Mutations in an antibody Fv modelled against a bacterial DUF1844 domain-containing protein

The target is a bacterial DUF1844 domain-containing protein, possibly a single domain of it, whose residues carry no prefix below: MKKPSESAVDLKYLINHAISDMEITQSEYQQIMDMALSDGIIDQEEKALLAQFQEMISNGTVKRVRG

The starting Fv, with heavy (H:) and light (L:) chains each numbered sequentially, is: VH: EVHLVESGGALVKPGGSLKLSCAASGFTSNILNMSWVRQTPDKRLEWVATINLLLNEIYYPDSVKGQFTISRDNAKNTLYLQMSSLKSEDTAMYYCSIRGKVDMDYWGQGTSVTVSS VL: DVLMTQTPLSLPVSLGDQASISCKSSQSLLFKYGITDLEWYLQKPGQSPKLLVYKVSERVSGVPDRFSGSGSGTDFTLKISRVEAEDLGTYYCFQTYKLRMAFGGGTKLEIK

In silico complex, binder last:
Amino acid sequence: MKKPSESAVDLKYLINHAISDMEITQSEYQQIMDMALSDGIIDQEEKALLAQFQEMISNGTVKRVRG
Amino acid sequence: EVHLVESGGALVKPGGSLKLSCAASGFTSNILNMSWVRQTPDKRLEWVATINLLLNEIYYPDSVKGQFTISRDNAKNTLYLQMSSLKSEDTAMYYCSIRGKVDMDYWGQGTSVTVSS
Amino acid sequence: DVLMTQTPLSLPVSLGDQASISCKSSQSLLFKYGITDLEWYLQKPGQSPKLLVYKVSERVSGVPDRFSGSGSGTDFTLKISRVEAEDLGTYYCFQTYKLRMAFGGGTKLEIK
């Protein structure tokens, strides 16, 4: 079982890696969602990261592309 | 294209403080990271601070944590490095670096900091 | 923090030789989903570093295919199949595993 701070670091790293070219594939999107939900508990830091990630997609900062 | 100019390097005594600046000109979309990297006299490269602009997160290596502070002034397109409690091992050429998309990589020419009694 | 050990420190070559530079990390850089963020930079004399290779083996646009990155886990290699004069300088590996960054100590590629 990962410590809460380790879970948030992993999620930050995955998000940062996936958005590094301002584009995201369906596969990368699914990987982020799977990681965030993997232990069934989303702490407050992880919730904030996901909200920020979703906003970047919805406002067009990060574009969905075919993988 | 993007042009980076560092400034503020000086000769300072141990225990002193110094604030470095990096002025960015030219436009690039999709900037992801703005960093300070130093090169010591033996030519080793050391990362010392990064701002991730998408996540608004700041990262430091353990070696300088609590000693250096990175900050940014969006209006002036300028990156800063506040250095305190300087020691002789902080003597280096300090580079400003911008990383955008995977293959976008920009560096300035550096500003020299010497910490000596 | 992850330590990056680069060998050799100095690599004297003749033009046309193959060169091989090793970079070892103090812990695995392999992350979930096959992600490994290991990079190579070249710094020519009097210049700032320039990115050559990212994600272990991906060449930056314009980098000749005589440059080849490989490796996994803790062991990484940059090969130059036929060294040309413009390849001389100091090579650094660089990792960003879990947003903690570190350079290797450098390898100076020089004419013997």

All structures and binding outcomes here are computed by a model, and none is measured.

Step 1 introduces H:p.Leu32Phe, H:p.Asn52Thr and L:p.Lys98Tyr, which together are expected to enhance affinity. In CDR-L3, L:Tyr98 trades the lysine's salt bridges with target Glu6 and Asp10 for packing and a hydrogen bond at Asp10, still touching Val9 and Tyr13. H:Phe32 keeps Met22 but leaves Ser20, and H:Thr52 loses a hydrogen bond to Asn16. Meanwhile H:Leu54 moves from Met22 to Ile15 and Gln52, so repacking may contribute. This variant becomes the current lead.

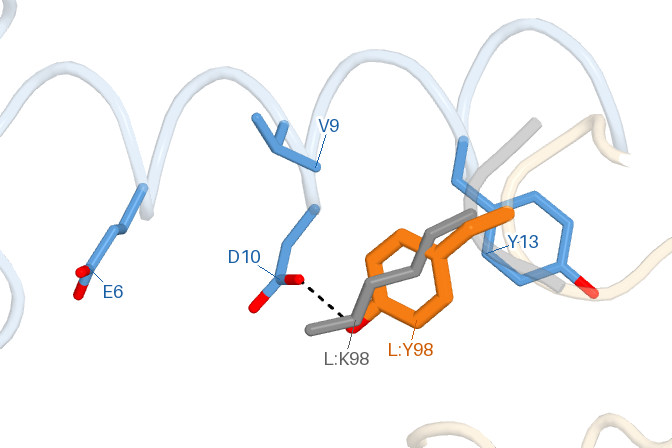
L:p.Lys98Tyr beside target Glu6, Val9, Asp10 and Tyr13, with the old side chain gray, the new one orange and the target blue. Throughout, dashed lines are the polar contacts of just the one model drawn; the text follows the consensus of the predictions, so the two can differ.

Step 2 combines H:p.Arg99Leu, L:p.Tyr98Phe and L:p.Leu99Val, and is expected to reduce affinity. Lacking the hydroxyl, L:Phe98 cannot hydrogen-bond to Asp10 and sits against Lys12 and Tyr13. The shorter L:Val99 no longer reaches Tyr13 or Asn16, while H:Arg99 had little contact to lose. A looser CDR-L3 is the likely cost, and the current lead stands.

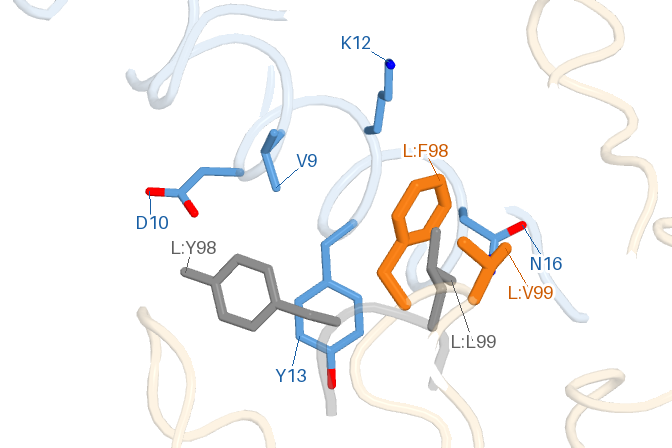
L:p.Tyr98Phe and L:p.Leu99Val with target Val9, Asp10, Lys12, Tyr13 and Asn16.

In step 3, H:p.Leu54Lys, L:p.Ile35Val and L:p.Tyr97Val are expected to reduce affinity sharply, and are dropped. No reliable complex emerges, so only the former contacts can guide an explanation. H:Leu54 in CDR-H2 lies against Ile15, Asn16, Leu49 and Gln52, a partly hydrophobic patch that probably disfavors a charge. L:Ile35 touches His17, and L:Tyr97 only grazes Tyr13.

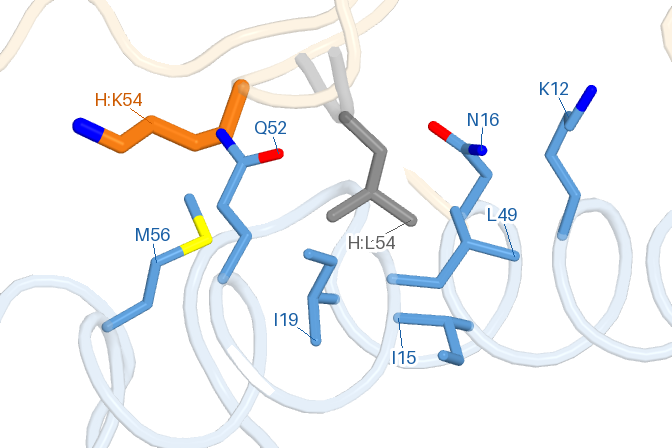
H:p.Leu54Lys overlaid on the earlier pose, near target Ile15, Asn16, Leu49 and Gln52.

Step 4 makes H:p.Asn33Tyr, H:p.Lys101Tyr and L:p.Tyr33His. A large reduction in affinity is expected, and the binding mode becomes uncertain. In the current lead, which stays, H:Lys101 of CDR-H3 forms salt bridges with Asp21 and Glu28, impossible for tyrosine. H:Asn33 hydrogen-bonds to Asn16, and L:Tyr33 packs against Leu14 and Gln31 while bonding to the Gln31 backbone. Any of these could matter.

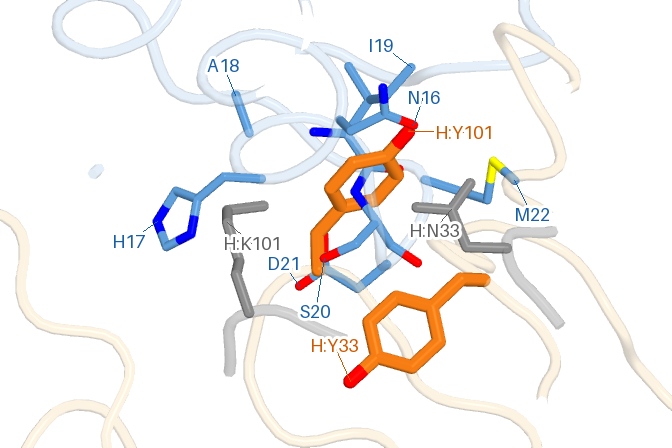
H:p.Lys101Tyr and H:p.Asn33Tyr overlaid on the earlier pose, along target Asn16 to Met22.

Step 5 pairs H:p.Glu57Leu with L:p.Lys32Tyr and is expected to enhance affinity. H:Leu57 still packs against Lys12, giving up a salt bridge there but also removing a negative charge near Glu45. In CDR-L1, L:Tyr32 replaces a salt bridge to Asp10 with packing and hydrogen bonds involving Asp10 and Lys2, and retains Met35. Neutral side chains may suit these surroundings of mixed charge. Both mutations are carried forward.

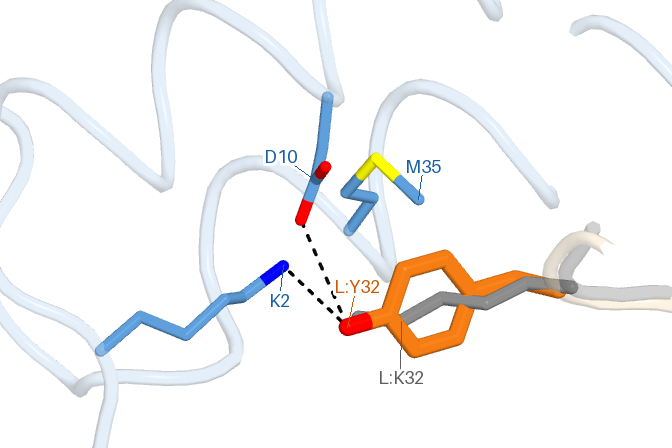
L:p.Lys32Tyr with target Lys2, Asp10 and Met35.

With H:p.Leu54Thr, H:p.Lys101Phe and L:p.Tyr98Lys, step 6 is expected to reduce affinity greatly. H:Phe101 rests on Asp21 and Met22 without the lysine's salt bridges or hydrogen bonds. The smaller H:Thr54 leaves Ile15, Leu49 and Gln52, touching only Ile19 and Met56. L:Lys98 regains its salt bridge to Asp10, so the heavy-chain losses seem the likelier cause. The current lead is retained.

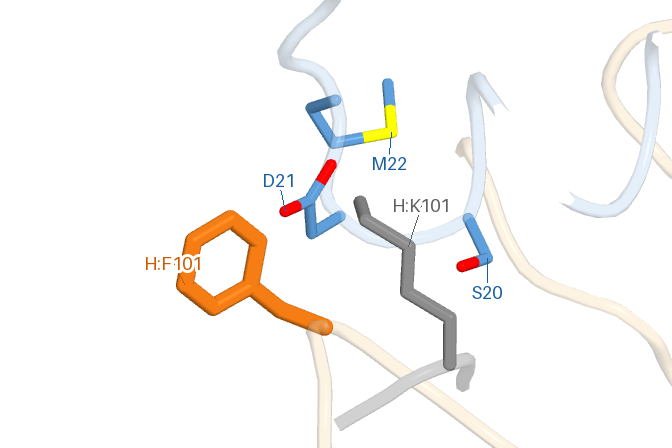
H:p.Lys101Phe near target Ser20, Asp21 and Met22, with the old binder overlaid on the new pose.

Step 7 brings H:p.Asn30Leu, H:p.Arg99Ser and H:p.Met104Arg, and is expected to leave affinity essentially unchanged. None of the new side chains holds a steady contact, whereas H:Asn30 touched Met22 and H:Met104 touched Asp21. H:Val102 now packs against Asp21, perhaps compensating. These positions appear peripheral, and the mutations are not kept.

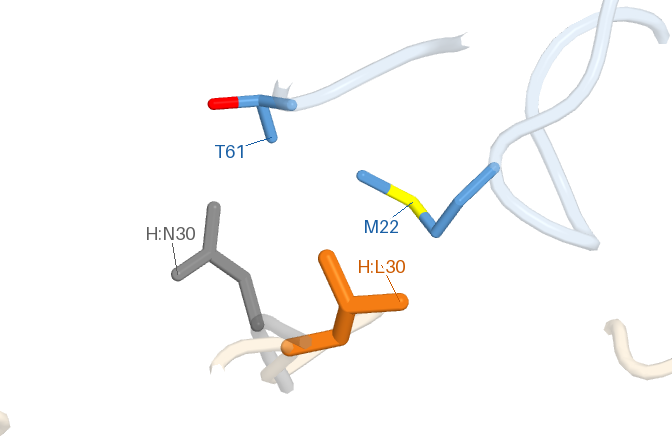
H:p.Asn30Leu with target Met22 and Thr61.

Step 8 tests H:p.Gly100His, H:p.Val102Arg and L:p.Leu99Tyr, with a steep reduction in affinity expected. H:His100 packs against Asp21, which H:Met104 releases. H:Arg102 finds no stable partner, and L:Tyr99 keeps the leucine's contacts with Tyr13 and Asn16. These modest changes do not explain so large an effect. The variant is set aside.

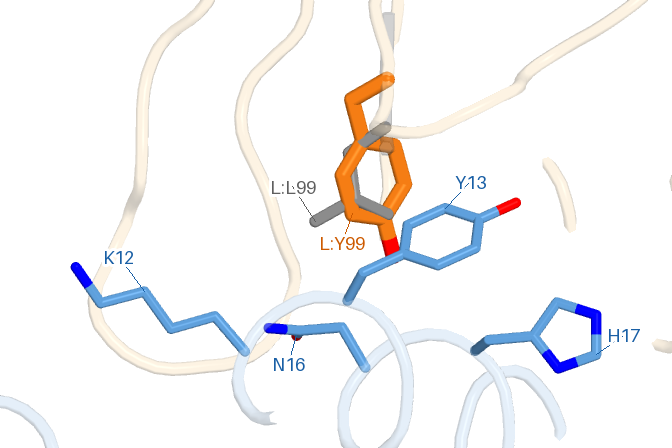
L:p.Leu99Tyr with target Lys12, Tyr13, Asn16 and His17.

In step 9, H:p.Phe32Ser, H:p.Thr52Asn and L:p.Phe31Tyr are expected to reduce affinity markedly, and no dependable pose is found. Serine removes the CDR-H1 ring that covers Asp21 and Met22, and H:Thr52 had packed against Asn16. L:Phe31 nestles among Asp10, Tyr13, Leu14 and Met35, where an added hydroxyl may fit poorly. None is adopted.

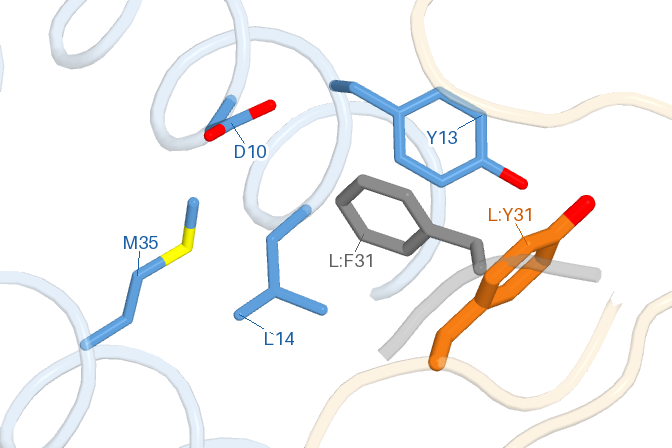
L:p.Phe31Tyr with target Asp10, Tyr13, Leu14 and Met35.

Step 10 consists of H:p.Leu54Lys, H:p.Lys101Arg and L:p.Tyr33Ser. It is expected to reduce affinity severely, again without a credible complex, and is discarded. Arginine preserves the charge facing Asp21 and Glu28, but the accompanying mutations obscure its effect. Lysine again replaces a leucine on hydrophobic surface, and serine lacks the ring that covers Leu14 and Gln31.

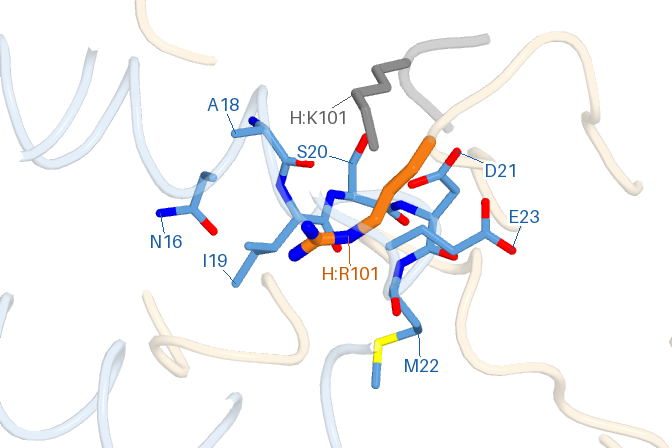
H:p.Lys101Arg overlaid on the earlier pose, near target Ala18, Ser20, Asp21 and Glu23.

For step 11, L:p.Tyr33Ile and L:p.Lys55Glu, the expectation is a large reduction in affinity. The model cannot place this variant with confidence, and the current lead holds. Isoleucine cannot donate the tyrosine's hydrogen bond to the Gln31 backbone. L:Lys55 in CDR-L2 only brushes His17, which points toward L:Tyr33, although the charge reversal could also contribute.

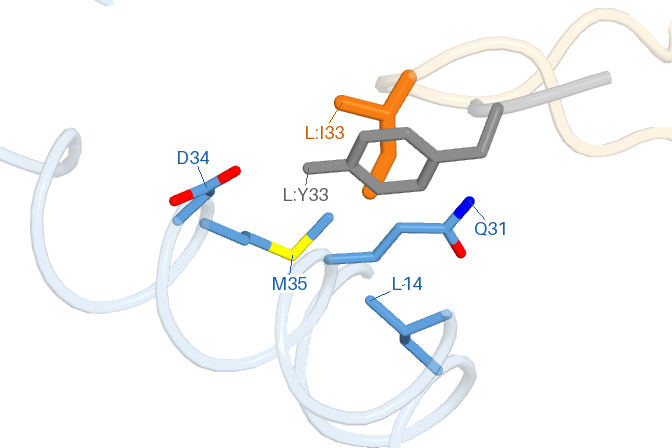
L:p.Tyr33Ile with target Leu14, Gln31, Asp34 and Met35.

Step 12 applies H:p.Asn33Ser, H:p.Gly100Lys and L:p.Tyr98Lys, which are expected to enhance affinity. L:Lys98 exchanges the tyrosine's hydrogen bond to Asp10 for a salt bridge and keeps Val9 and Tyr13. H:Ser33 and H:Lys100, like their predecessors, scarcely meet the target. Neighboring H:Phe32, however, gains packing against Asn16, Ile19 and Ser20, suggesting an indirect benefit that outweighs a few contacts lost elsewhere. All three enter the current lead.

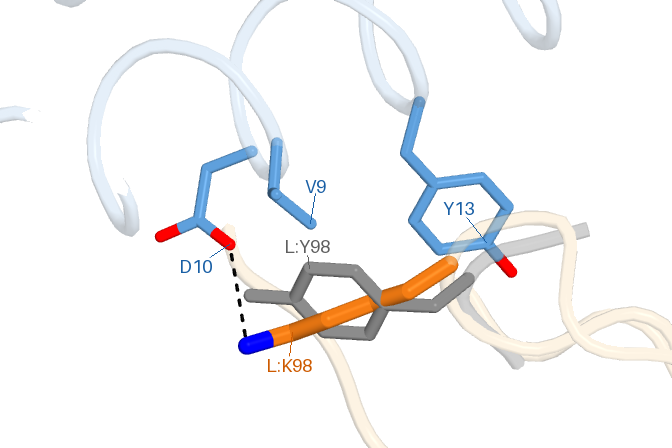
L:p.Tyr98Lys with target Val9, Asp10 and Tyr13.

Step 13 joins H:p.Leu53Ile, L:p.Tyr32Trp and L:p.Asp37Gln, and is expected to reduce affinity substantially. H:Ile53 loses the leucine's packing against Met22 and Met56, possibly because it branches closer to the backbone. L:Gln37 hydrogen-bonds to His17 but, unlike aspartate, not to Tyr13. L:Trp32 keeps Met35 and adds a bond to Asp10, apparently too little to compensate. The set is not retained.

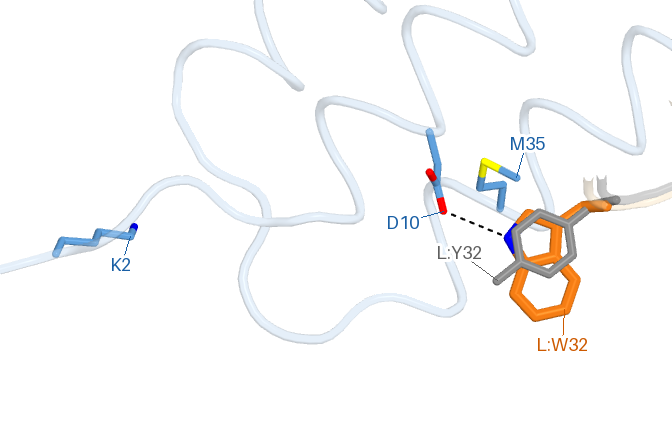
L:p.Tyr32Trp with target Lys2, Asp10 and Met35.

In step 14, H:p.Leu55Val, L:p.Tyr32Thr and L:p.Asp37Gly are expected to reduce affinity. Each shrinks a side chain, and the thinner interface plausibly explains the result. H:Val55 keeps its backbone hydrogen bond to Gln52 but loses Ala48 and Leu49. L:Thr32 hardly reaches Met35, and L:Gly37 forfeits the bonds to Tyr13 and His17. The current lead remains.

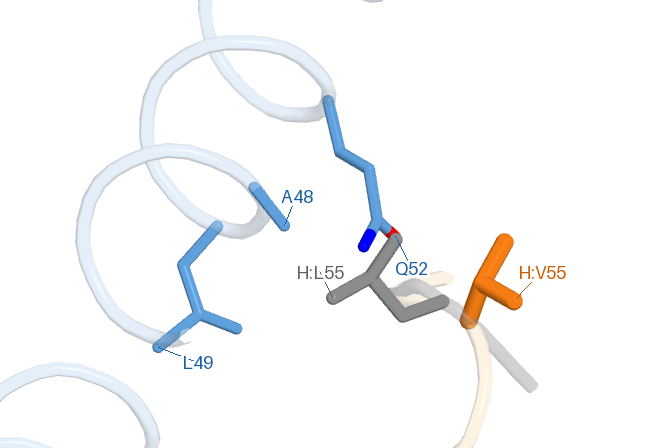
H:p.Leu55Val with target Ala48, Leu49 and Gln52.

Step 15 comprises L:p.Phe31Tyr, L:p.Tyr97Leu and L:p.Lys98Pro, and a pronounced reduction in affinity is expected. L:Tyr31 gains a hydrogen bond to Asp10 but leaves Leu14 and Met35, probably a poor trade for hydrophobic packing. L:Leu97 largely loses Tyr13, and L:Pro98 keeps Val9 and Tyr13 without the Asp10 salt bridge. Nothing carries forward.

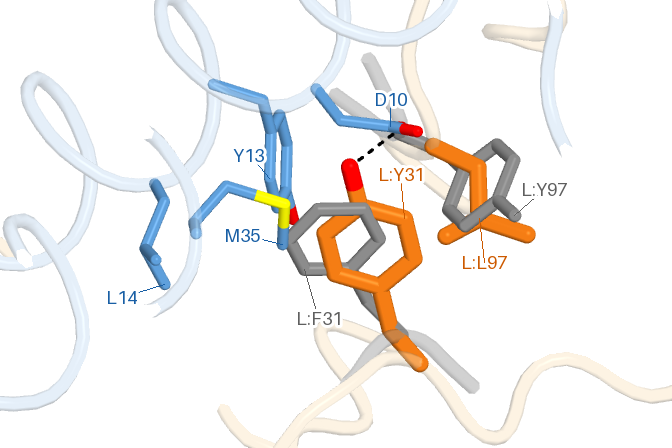
L:p.Phe31Tyr and L:p.Tyr97Leu with target Asp10, Tyr13, Leu14 and Met35.

Step 16 couples H:p.Phe32Asn with L:p.Tyr32Lys. The pair is expected to reduce affinity strongly and is dropped. The small, polar H:Asn32 touches only Met22, vacating Asn16, Ile19 and Ser20. L:Lys32 still meets Met35 but puts a positive charge near target Lys2. Lost packing and repulsion may both contribute.

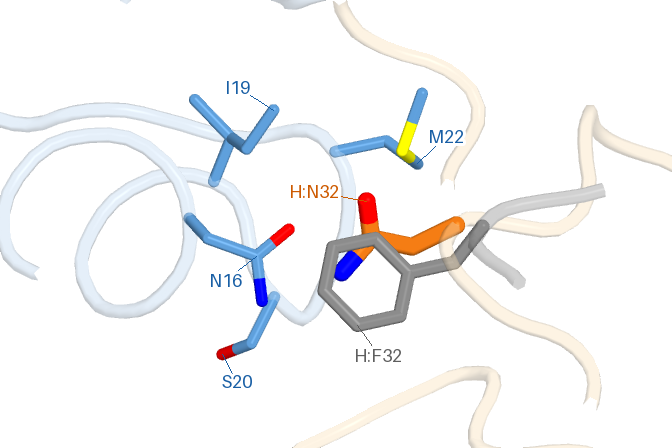
H:p.Phe32Asn with target Asn16, Ile19, Ser20 and Met22.

Step 17, H:p.Leu57Phe with L:p.Ile35Leu, is expected to reduce affinity. H:Phe57 packs against Lys12 as leucine does. L:Leu35 keeps His17 but loses Tyr13, as does L:Tyr97, so poorer enclosure of that target ring may be responsible. The current lead is unchanged.

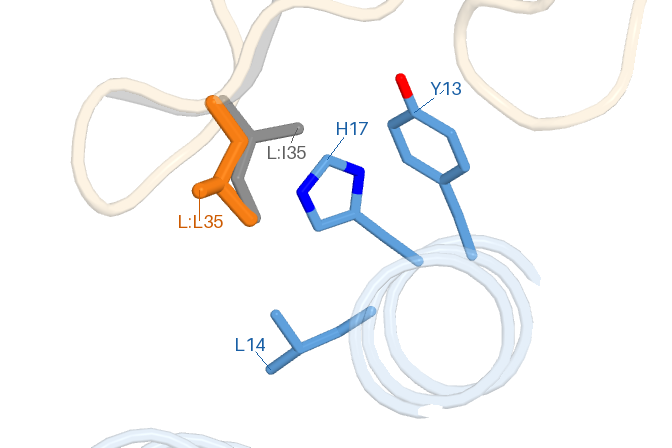
L:p.Ile35Leu with target Tyr13, Leu14 and His17.

In step 18, L:p.Phe31Tyr and L:p.Tyr32Ile are expected to reduce affinity considerably, and are not adopted. L:Tyr31 again bonds to Asp10 while leaving Leu14 and Met35. L:Ile32 keeps Met35, but adjacent L:Tyr33 loses its bond to the Gln31 backbone, suggesting that CDR-L1 sits less well.

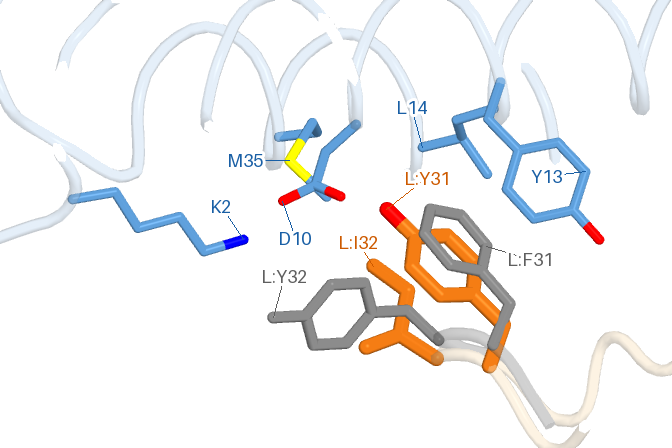
L:p.Phe31Tyr and L:p.Tyr32Ile with target Lys2, Asp10, Tyr13, Leu14 and Met35.

The best design overall comes from step 12. It has a confidently modelled interface and is expected to bind far more tightly than the start. It carries H:p.Leu32Phe, H:p.Asn33Ser, H:p.Asn52Thr, H:p.Glu57Leu, H:p.Gly100Lys and L:p.Lys32Tyr, with L:Lys98 restored.

Its sequence is: VH: EVHLVESGGALVKPGGSLKLSCAASGFTSNIFSMSWVRQTPDKRLEWVATITLLLNLIYYPDSVKGQFTISRDNAKNTLYLQMSSLKSEDTAMYYCSIRKKVDMDYWGQGTSVTVSS VL: DVLMTQTPLSLPVSLGDQASISCKSSQSLLFYYGITDLEWYLQKPGQSPKLLVYKVSERVSGVPDRFSGSGSGTDFTLKISRVEAEDLGTYYCFQTYKLRMAFGGGTKLEIK

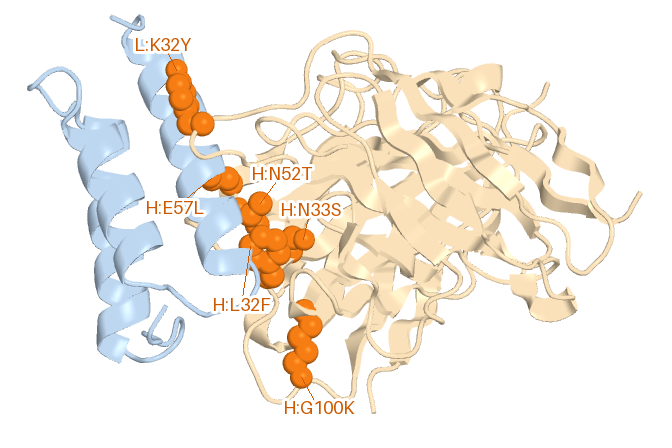
The final complex, with the target pale blue, the binder pale orange and side chains that differ from the start as orange spheres.

Because every step changes several residues, preferences at single positions remain inferences. On the light chain, the predictions favor aromatic CDR-L1 residues: L:Phe31 against target Leu14 and Met35, L:Tyr32 on Met35, and L:Tyr33 bonding to the Gln31 backbone. They favor surrounding Tyr13 with L:Ile35, L:Tyr97 and L:Leu99, with L:Asp37 hydrogen-bonding to Tyr13 and His17. Position L:98 does best with a side chain that can bond to Asp10, either lysine or tyrosine.

On the heavy chain, the predictions favor H:Phe32 over Asn16, Ile19 and Ser20, and H:Lys101 beside Asp21. They also favor H:Leu53, H:Leu54 and H:Leu55 across the hydrophobic surface of Ile15, Met22, Ala48, Leu49 and Met56, with H:Leu57 against Lys12. They disfavor charged or shorter residues in that leucine cluster, small polar residues at H:32, a hydroxyl on L:Phe31, a positive charge near Lys2, and any tested replacement of L:Tyr33.